# Reading a minibinder's interface with the Veg protein

The target is the Veg protein from Lactobacillales: MNHNIASIKEDLKGRIGSRLTLTSQVGRKRQSEHNGVLAEMYPAVFVVDLDQGDHAVERVSYSYADVLTHSIELEFLDGETQLFG

The starting design is a 93-residue minibinder: QILFLLLGLSPEEQKEALNVGEDEVFEILKKFGAESKKELWYVLHARAHKFLRTTDEDDPYYEKYAEIVEFFRKNSPKNLKKLIRFLKRIAKQ

Here is the predicted structure of the unmutated complex.
């Protein structure tokens, strides 16, 4: 279980360059789902390249706390290594 | 004032940030854990994006958050000075 920032960072470190599905909570009772790639990691935040449609990509950053608090959730392709977010 | 609340600045830090250059603003903003100017860009982006996605579309501040996130979408970490000028302009509104 990913119950602290350090474990979240360690799990993500092994997945730079991997495809993921990112789900975020939007307003009340809504969520959005995006596909993309884990692009970069920094001490306080990580960066994903989210697919925007035909060949377009939008670079977005999130804090590791967003994963810890479930403000966002990440799922990598193999399913068995799904990270909580 | 609202943007400096978004960025977590005290009233003294807000006053100081409006009156100093970009390098001093960077020093004030490093309290968010950023270790570099490039990381600071992404830290600020993550905070603004979180405010946008957690604010009701009917909230009068929603459009302001959307404007800030759009700035990040149209620019890159190389534009940190431009970001600082943008935030100062928004803070005066």
């Amino acid at each position: 279980m990913n119950h602290n920032i350090a474990s979240i960072k360690e799990d993500l470190k092994g997945r730079i360059g991997s495809r993921l599905t990112l789900t975020s909570q939007v307003g009340r009772k809504r969520q959005s789902e995006h596909n993309g790639v884990l692009a970069e990691m920094y001490p306080a935040v990580f960066v994903v390249d989210l697919d925007q449609g035909d060949h377009a990509v939008e670079r977005v950053s999130y804090s590791y706390a967003d994963v810890l608090t479930h403000s966002i959730e990440l799922e990598f392709l193999d399913g068995e290594t799904q990270l909580f977010g | 004032q609202i943007l400096f609340l978004l960025l977590g600045l005290s009233p003294e830090e807000q006053k100081e940030a409006l009156n100093v250059g970009e390098d001093e603003v960077f020093e004030i903003l490093k309290k968010f854990g950023a270790e570099s100017k490039k990381e600071l860009w992404y830290v600020l982006h993550a905070r603004a994006h979180k405010f946008l996605r957690t604010t009701d579309e009917d909230d009068p501040y929603y459009e302001k958050y959307a404007e800030i996130v759009e700035f990040f979408r149209k620019n890159s970490p190389k534009n940190l000075k431009k970001l600082i000028r943008f935030l100062k302009r928004i803070a005066k509104q």

The binder lays its fourth helix across the target's strands. In the middle, binder Tyr42, His45, Ala46 and His49 cover the target strand from Arg59 to Tyr62. At one end, binder Glu35, Lys38 and Glu39 meet the patch around target Tyr42 and Pro43. At the other, binder Lys50 and Arg53 pair with target Asp66.

All structures here are computed, and every effect on binding is judged from a model's assessment of the interface, with nothing measured. Each candidate is compared with the baseline, the best design so far.

## H45Q + T54I

What happens when two positions on the binding helix become glutamine and isoleucine? Predicted binding is stronger, and this becomes the baseline. Binder His45 only rested against target Val60. Gln45 keeps that contact and adds hydrogen bonds to the backbone of target Arg59 and Ser61 and to the Ser61 side chain. These plausibly explain the gain, since binder position 54 has no steady contact before or after.

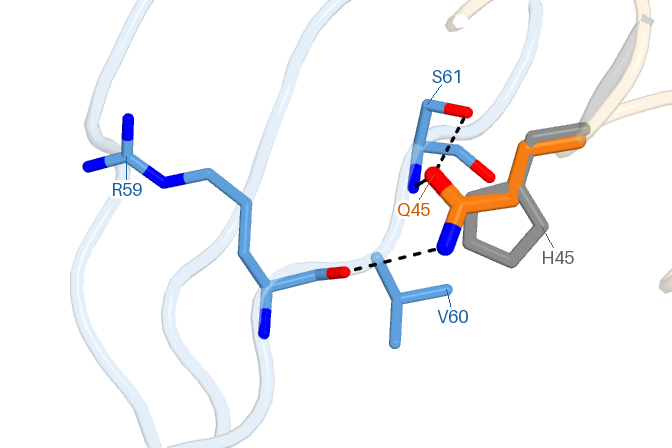
H45Q beside target Arg59, Val60 and Ser61, with the old side chain gray, the new one orange and target residues blue. In every panel, a dashed line is a polar contact in that particular model; a bond that most other predictions lack is treated as absent in the text.

## F32M + Q45Y + A46S

How do methionine, tyrosine and serine fare here? The modelled interface deteriorates. Binder Tyr45 still reaches target Arg59 and Val60 but loses the hydrogen bonds to Ser61, a possible cause. Binder Ser46 keeps alanine's contacts, while Met32 gives up only a faint touch on target Ala44.

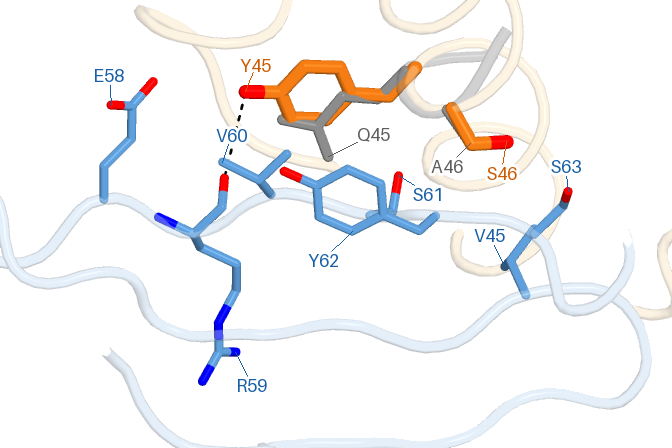
A46S and Q45Y along target Glu58 to Ser63.

## Y42L + R73W

Can the binder give up one aromatic side chain and add another elsewhere? Predicted binding is far weaker. Binder Leu42 still contacts target Tyr42, Val47 and Ser61 but no longer reaches Arg59. On the binder's fifth helix, Trp73 lies against target Glu58 without arginine's salt bridge. Either loss could matter.

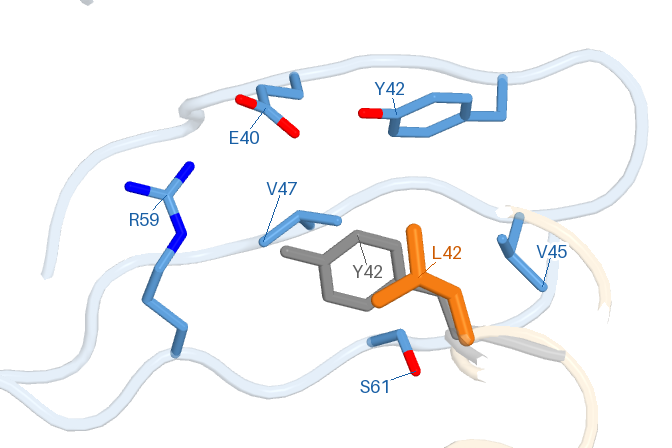
Y42L among target Tyr42, Val47, Arg59 and Ser61.

## I28L + I54T

What if threonine returns to position 54, with leucine in the third helix? The pair is predicted to be neutral, and the baseline stays. Neither binder position steadily touches the target. Since Ile54 appears dispensable, Gln45 is the likelier source of the earlier gain.

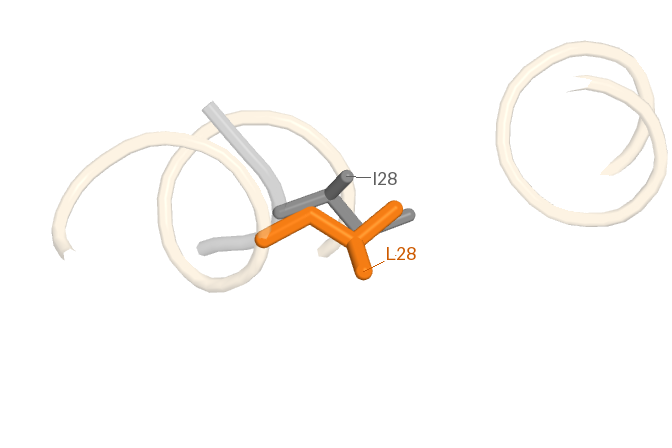
I28L, with no target residue near enough to draw.

## K38L + R53K + E57D

Do two charge-preserving swaps and a leucine make a difference? They are predicted to be strongly deleterious. Binder Arg53 pairs with target Asp66 and hydrogen-bonds to Ser71 and, backbone to backbone, Gly27; lysine bonds only to target Ser24. The shorter binder Asp57 loses the salt bridge to target Arg30, while Leu38 stays against target Tyr42. Reach and shape seem to count alongside charge.

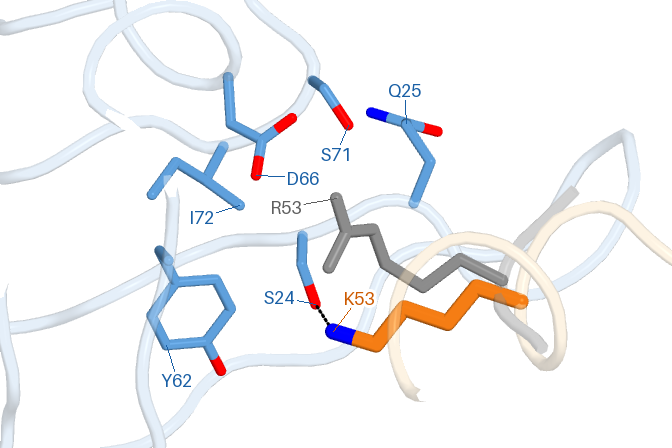
R53K near target Ser24, Asp66 and Ser71.

## F4P + I28L + N75Y

What about mutations away from the contact surface? The modelled interface improves, and all three pass into the new baseline. These binder positions, in the first helix, the third helix and a loop, make no steady target contact before or after. The contacts do not explain the gain.

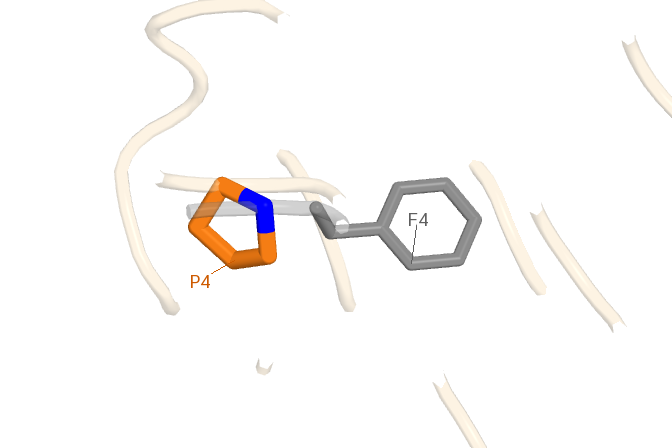
F4P, with no target residue close enough to show.

## E39W + Y42K + Q45K

Suppose the binding helix takes a tryptophan and two lysines: what follows? Predicted binding is much weaker, and the binder cannot be placed reliably. In the baseline, binder Glu39 bonds to the backbone of target Ala44, while binder Tyr42 and Gln45 hold the central strands. Lysines probably replace the ring and amide poorly, though no new contacts can be read.

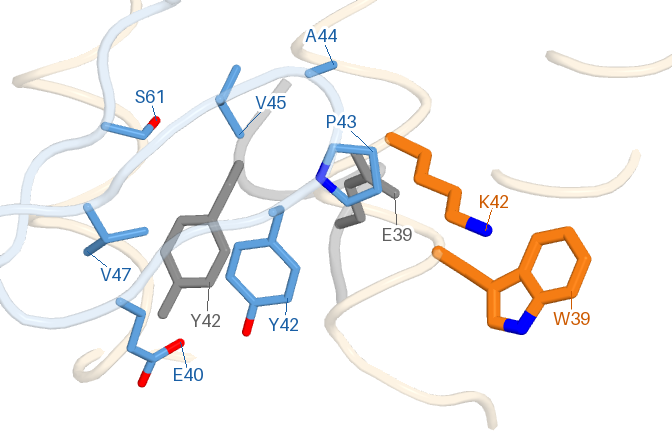
Y42K and E39W laid onto the baseline pose, near target Tyr42, Pro43 and Ala44.

## Q45H + L83I

How does the original histidine do alongside a mutation in the sixth helix? The modelled interface deteriorates sharply. Binder His45 only grazes target Arg59, Val60 and Ser61, without glutamine's hydrogen bonds. That is the visible loss, but binder Ile83, though it has no steady target contact, may contribute.

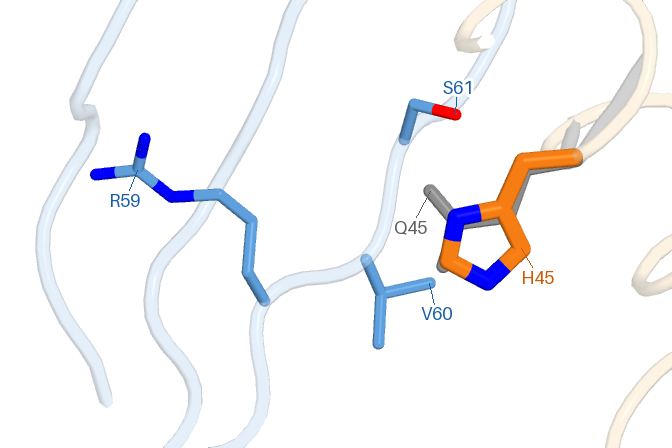
Q45H beside target Arg59, Val60 and Ser61.

## E35I + Q45S

What comes of isoleucine in a loop and a small polar residue at 45? The combination is predicted to be highly deleterious. Binder Ile35 sits against target Pro43 as glutamate did. Binder Ser45 scarcely reaches target Ser61, suggesting that it is too short to reproduce glutamine's bonds.

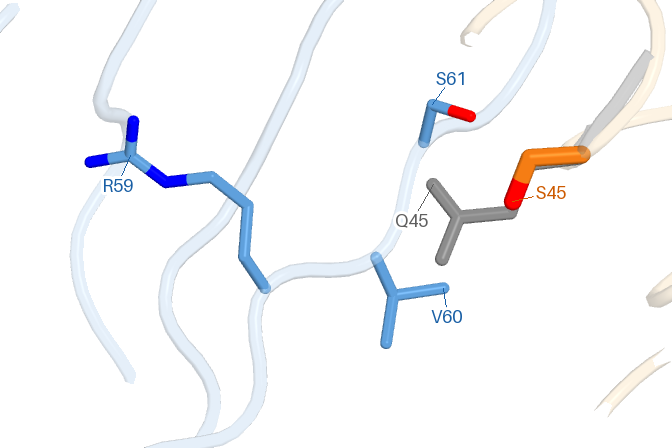
Q45S facing target Arg59, Val60 and Ser61.

## Y42K + R53D + R73N

How does the site respond to redistributed charges? Predicted binding falls steeply, and no reliable pose emerges. The binder loses its ring at 42 and the arginines that paired with target Asp66 and Glu58. Binder Asp53 might also repel target Asp66, an inference from the old pose alone.

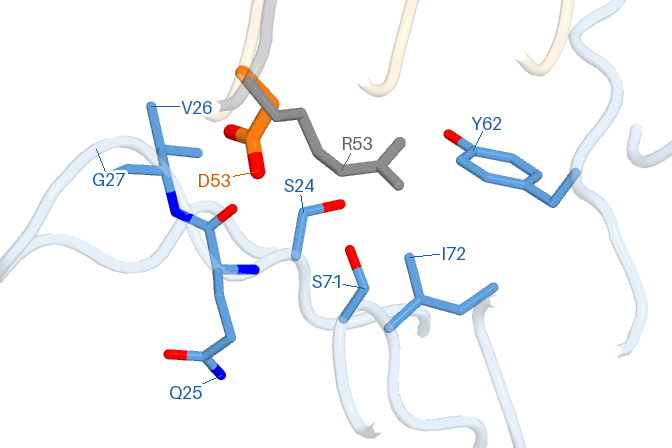
R53D laid onto the baseline pose, near target Gly27, Tyr62 and Ser71.

## Y42V + A46L

Can bulk move one turn along the helix? The modelled interface becomes far worse, leaving the binder's placement uncertain. Binder Ala46 sits close against target Ser61 and Tyr62, where leucine may crowd the strand. Valine at 42 probably covers less of the target than tyrosine does.

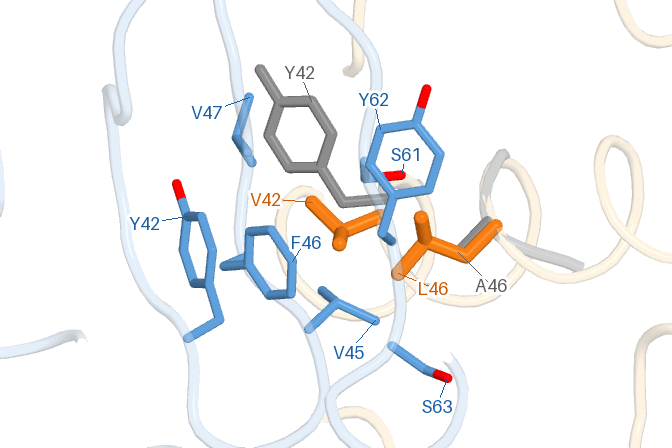
Y42V and A46L laid onto the baseline pose, near target Tyr42, Val47, Ser61 and Tyr62.

## Y42M + Q45A + R53T

What if three side chains on the binding helix shrink together? This is predicted to be severely deleterious, with no trustworthy pose. The binder's ring, amide and guanidinium, which engaged target Val47, Ser61 and Asp66 respectively, disappear at once. Their shares of the loss cannot be separated.

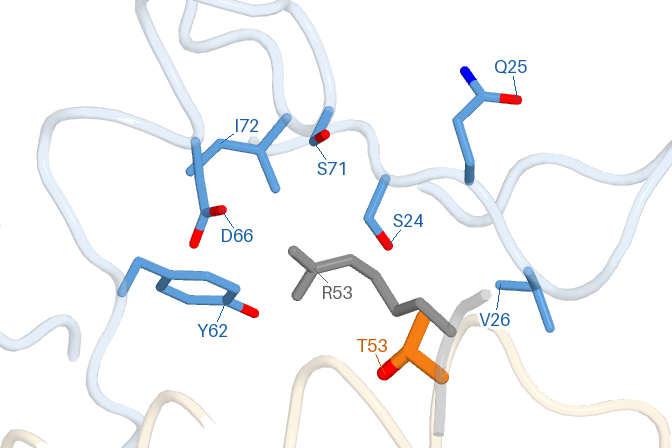
R53T near target Tyr62, Asp66 and Ser71.

## Q45H + I54S + K81Y

How does histidine at 45 behave in different company? Predicted binding is about unchanged, and the baseline is kept. Binder His45 contacts target Val60 without glutamine's hydrogen bonds, Ser54 brushes target Gly27, and Tyr81 makes no steady contact. Binder His49 and Arg53 gain packing against target Tyr62, which may compensate. Losing Gln45 is therefore not always costly.

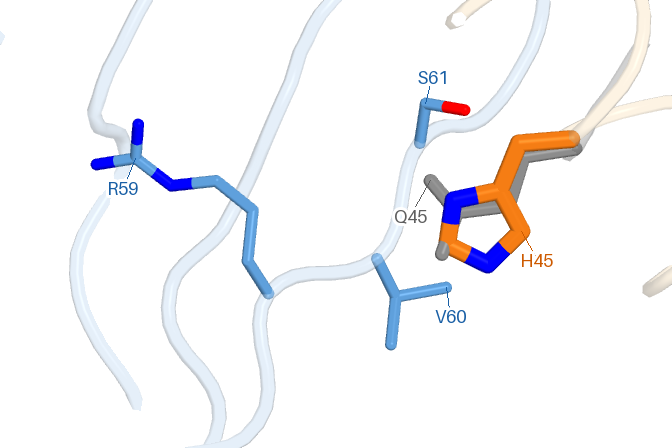
Q45H next to target Arg59, Val60 and Ser61.

## V43Y + A46K + R53S

What do larger central residues and a smaller one at 53 bring? The modelled interface deteriorates greatly, and the pose is unresolved. Binder Val43 had rested on target Val45, and Ala46 on target Ser61 and Tyr62. Added bulk may disturb that fit, while serine lacks the charge that tied binder Arg53 to target Asp66.

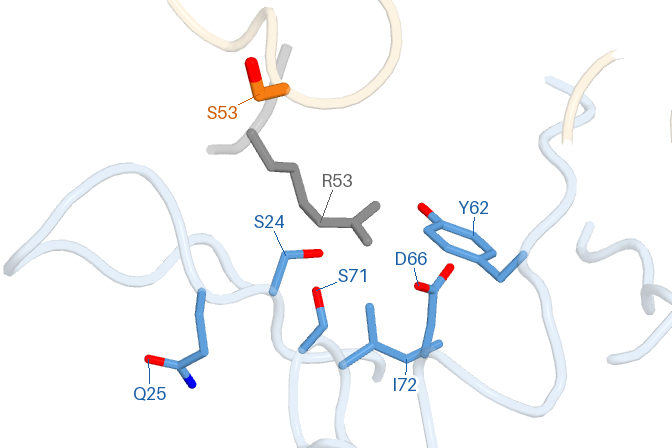
R53S laid onto the baseline pose, near target Tyr62, Asp66 and Ser71.

## A46K + E57V + R73K

And lysine at 46 with mutations at the outlying salt bridges? Predicted binding is far weaker. Binder Lys46 keeps alanine's contacts and adds target Ser63, so a longer side chain can fit. However, binder Val57 and Lys73 lack the bridges to target Arg30 and Glu58, and binder Lys50 and Arg53 lose theirs to target Asp66. That broad loss of charge pairing may explain the result.

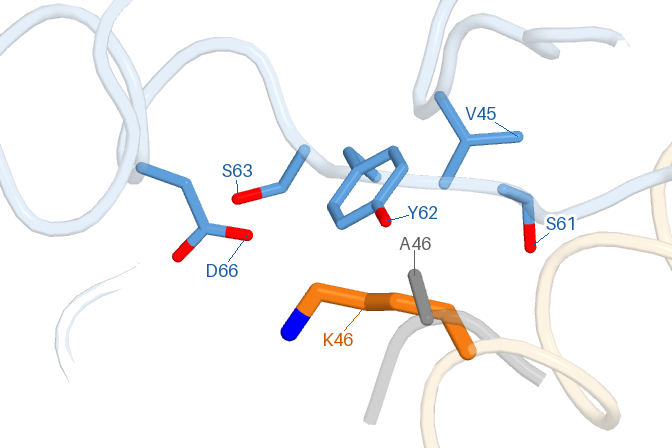
A46K beside target Ser61, Tyr62 and Ser63.

## K37L + Q45E

Does it matter if the amide at 45 becomes an acid, with leucine at 37? The pair is predicted to be strongly deleterious. Binder Glu45 keeps a hydrogen bond to target Ser61 but loses the backbone bonds and the Val60 contact. Unlike glutamine, glutamate cannot donate to a backbone carbonyl, which may be why. Binder position 37 has no steady contact either way.

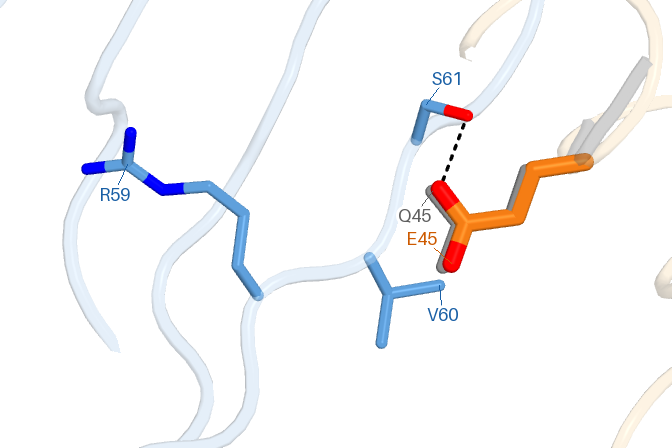
Q45E against target Arg59, Val60 and Ser61.

## R53K + R73D

What if one arginine keeps its charge and another reverses it? The modelled interface worsens greatly. Binder Lys53 finds target Ser24, Gln25 and Ser71 but loses Asp66 and Gly27, and binder Lys50 also loses its salt bridge. Binder Asp73 puts a negative charge near target Glu58, probably turning attraction into repulsion.

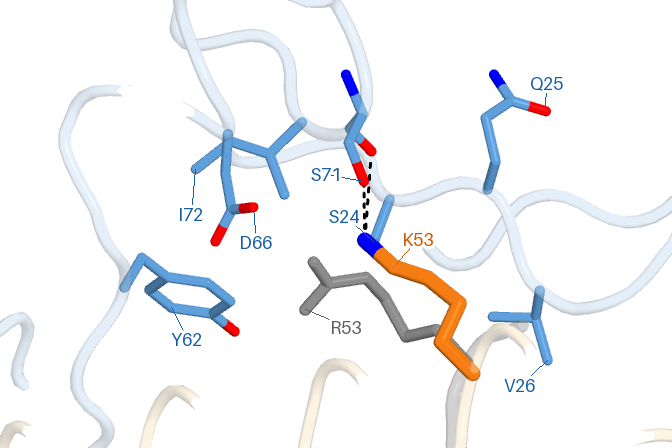
R53K among target Ser24, Gln25, Asp66 and Ser71.

## E39W + H49L + K50R

How do mutations flanking the helix's centre fare? Predicted binding is much weaker. Binder Trp39 still lies on target Tyr42 and Pro43 but drops the hydrogen bond to Ala44. Binder Leu49 only skims target Val60, where histidine packed, and Arg50 hardly meets target Asp66, where lysine formed a salt bridge. Several losses may add up.

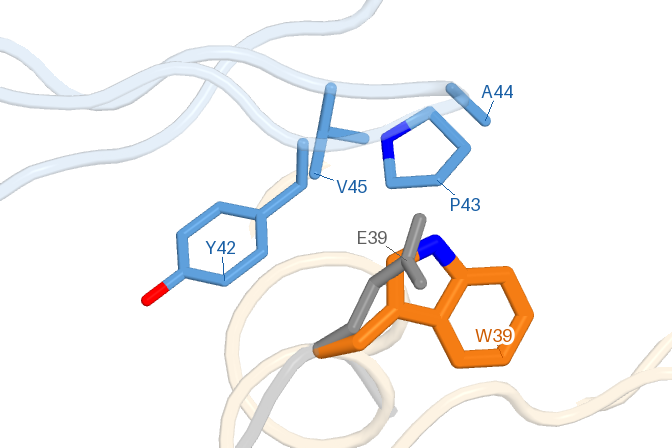
E39W beside target Tyr42, Pro43 and Ala44.

## Y42I + Q45N

Can a branched hydrophobe and a shorter amide serve at the centre? They are predicted to be highly deleterious. Binder Ile42 gains target Val45 but stops packing against Arg59 and Ser61. Binder Asn45 bonds to target Ser61 yet misses the strand's backbone. Nearby contacts from binder Glu35, Lys38 and Glu39 also go, suggesting that this end of the interface loosens.

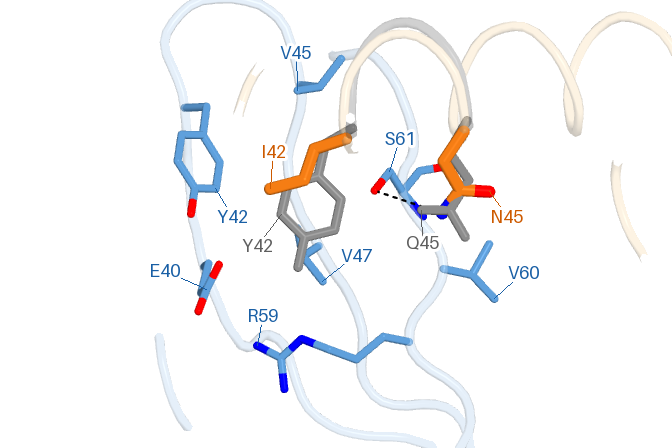
Y42I and Q45N near target Tyr42, Val45, Val47 and Arg59 to Ser61.

## H45Q + T54I + F4P + I28L + N75Y

The best design combines H45Q + T54I with F4P + I28L + N75Y. Its predicted binding is far stronger than the starting design's, and its interface is modelled with confidence.

Its sequence is: QILPLLLGLSPEEQKEALNVGEDEVFELLKKFGAESKKELWYVLQARAHKFLRITDEDDPYYEKYAEIVEFFRKYSPKNLKKLIRFLKRIAKQ

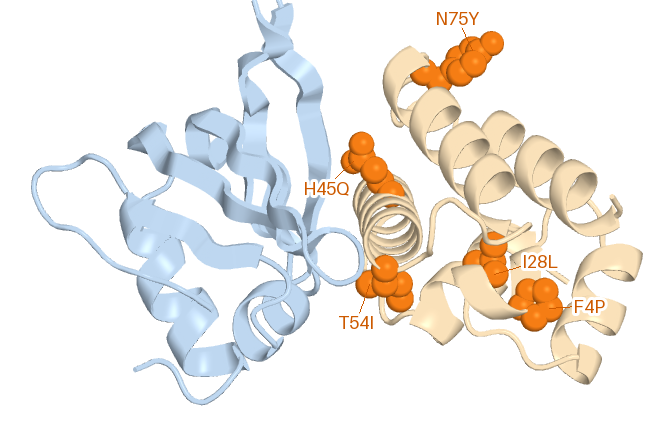
The final complex, with the target pale blue, the binder pale orange and side chains that differ from the start as orange spheres.

What, then, does this target want? At the centre, the predictions favor a binder helix with tyrosine at 42, broad enough to span target Tyr42, Val47, Arg59 and Ser61. They favor glutamine at 45, a neutral amide long enough to bond to the strand's backbone, although histidine matches it in one combination. Compact Val43 and Ala46, with His49, complete this face of the binder.

Around that centre, they favor matched polar groups: binder Lys50 and Arg53 for target Asp66, binder Arg73 for target Glu58, binder Glu57 for target Arg30, and binder Glu39 for the backbone of target Ala44.

The predictions argue against removing the binder's ring at 42, shortening or charging the side chain at 45, placing acids opposite the target's acids, and assuming that a side chain of the same charge will keep a salt bridge. Because every candidate carries several mutations, these preferences are inferred from combinations and remain tentative for any single position.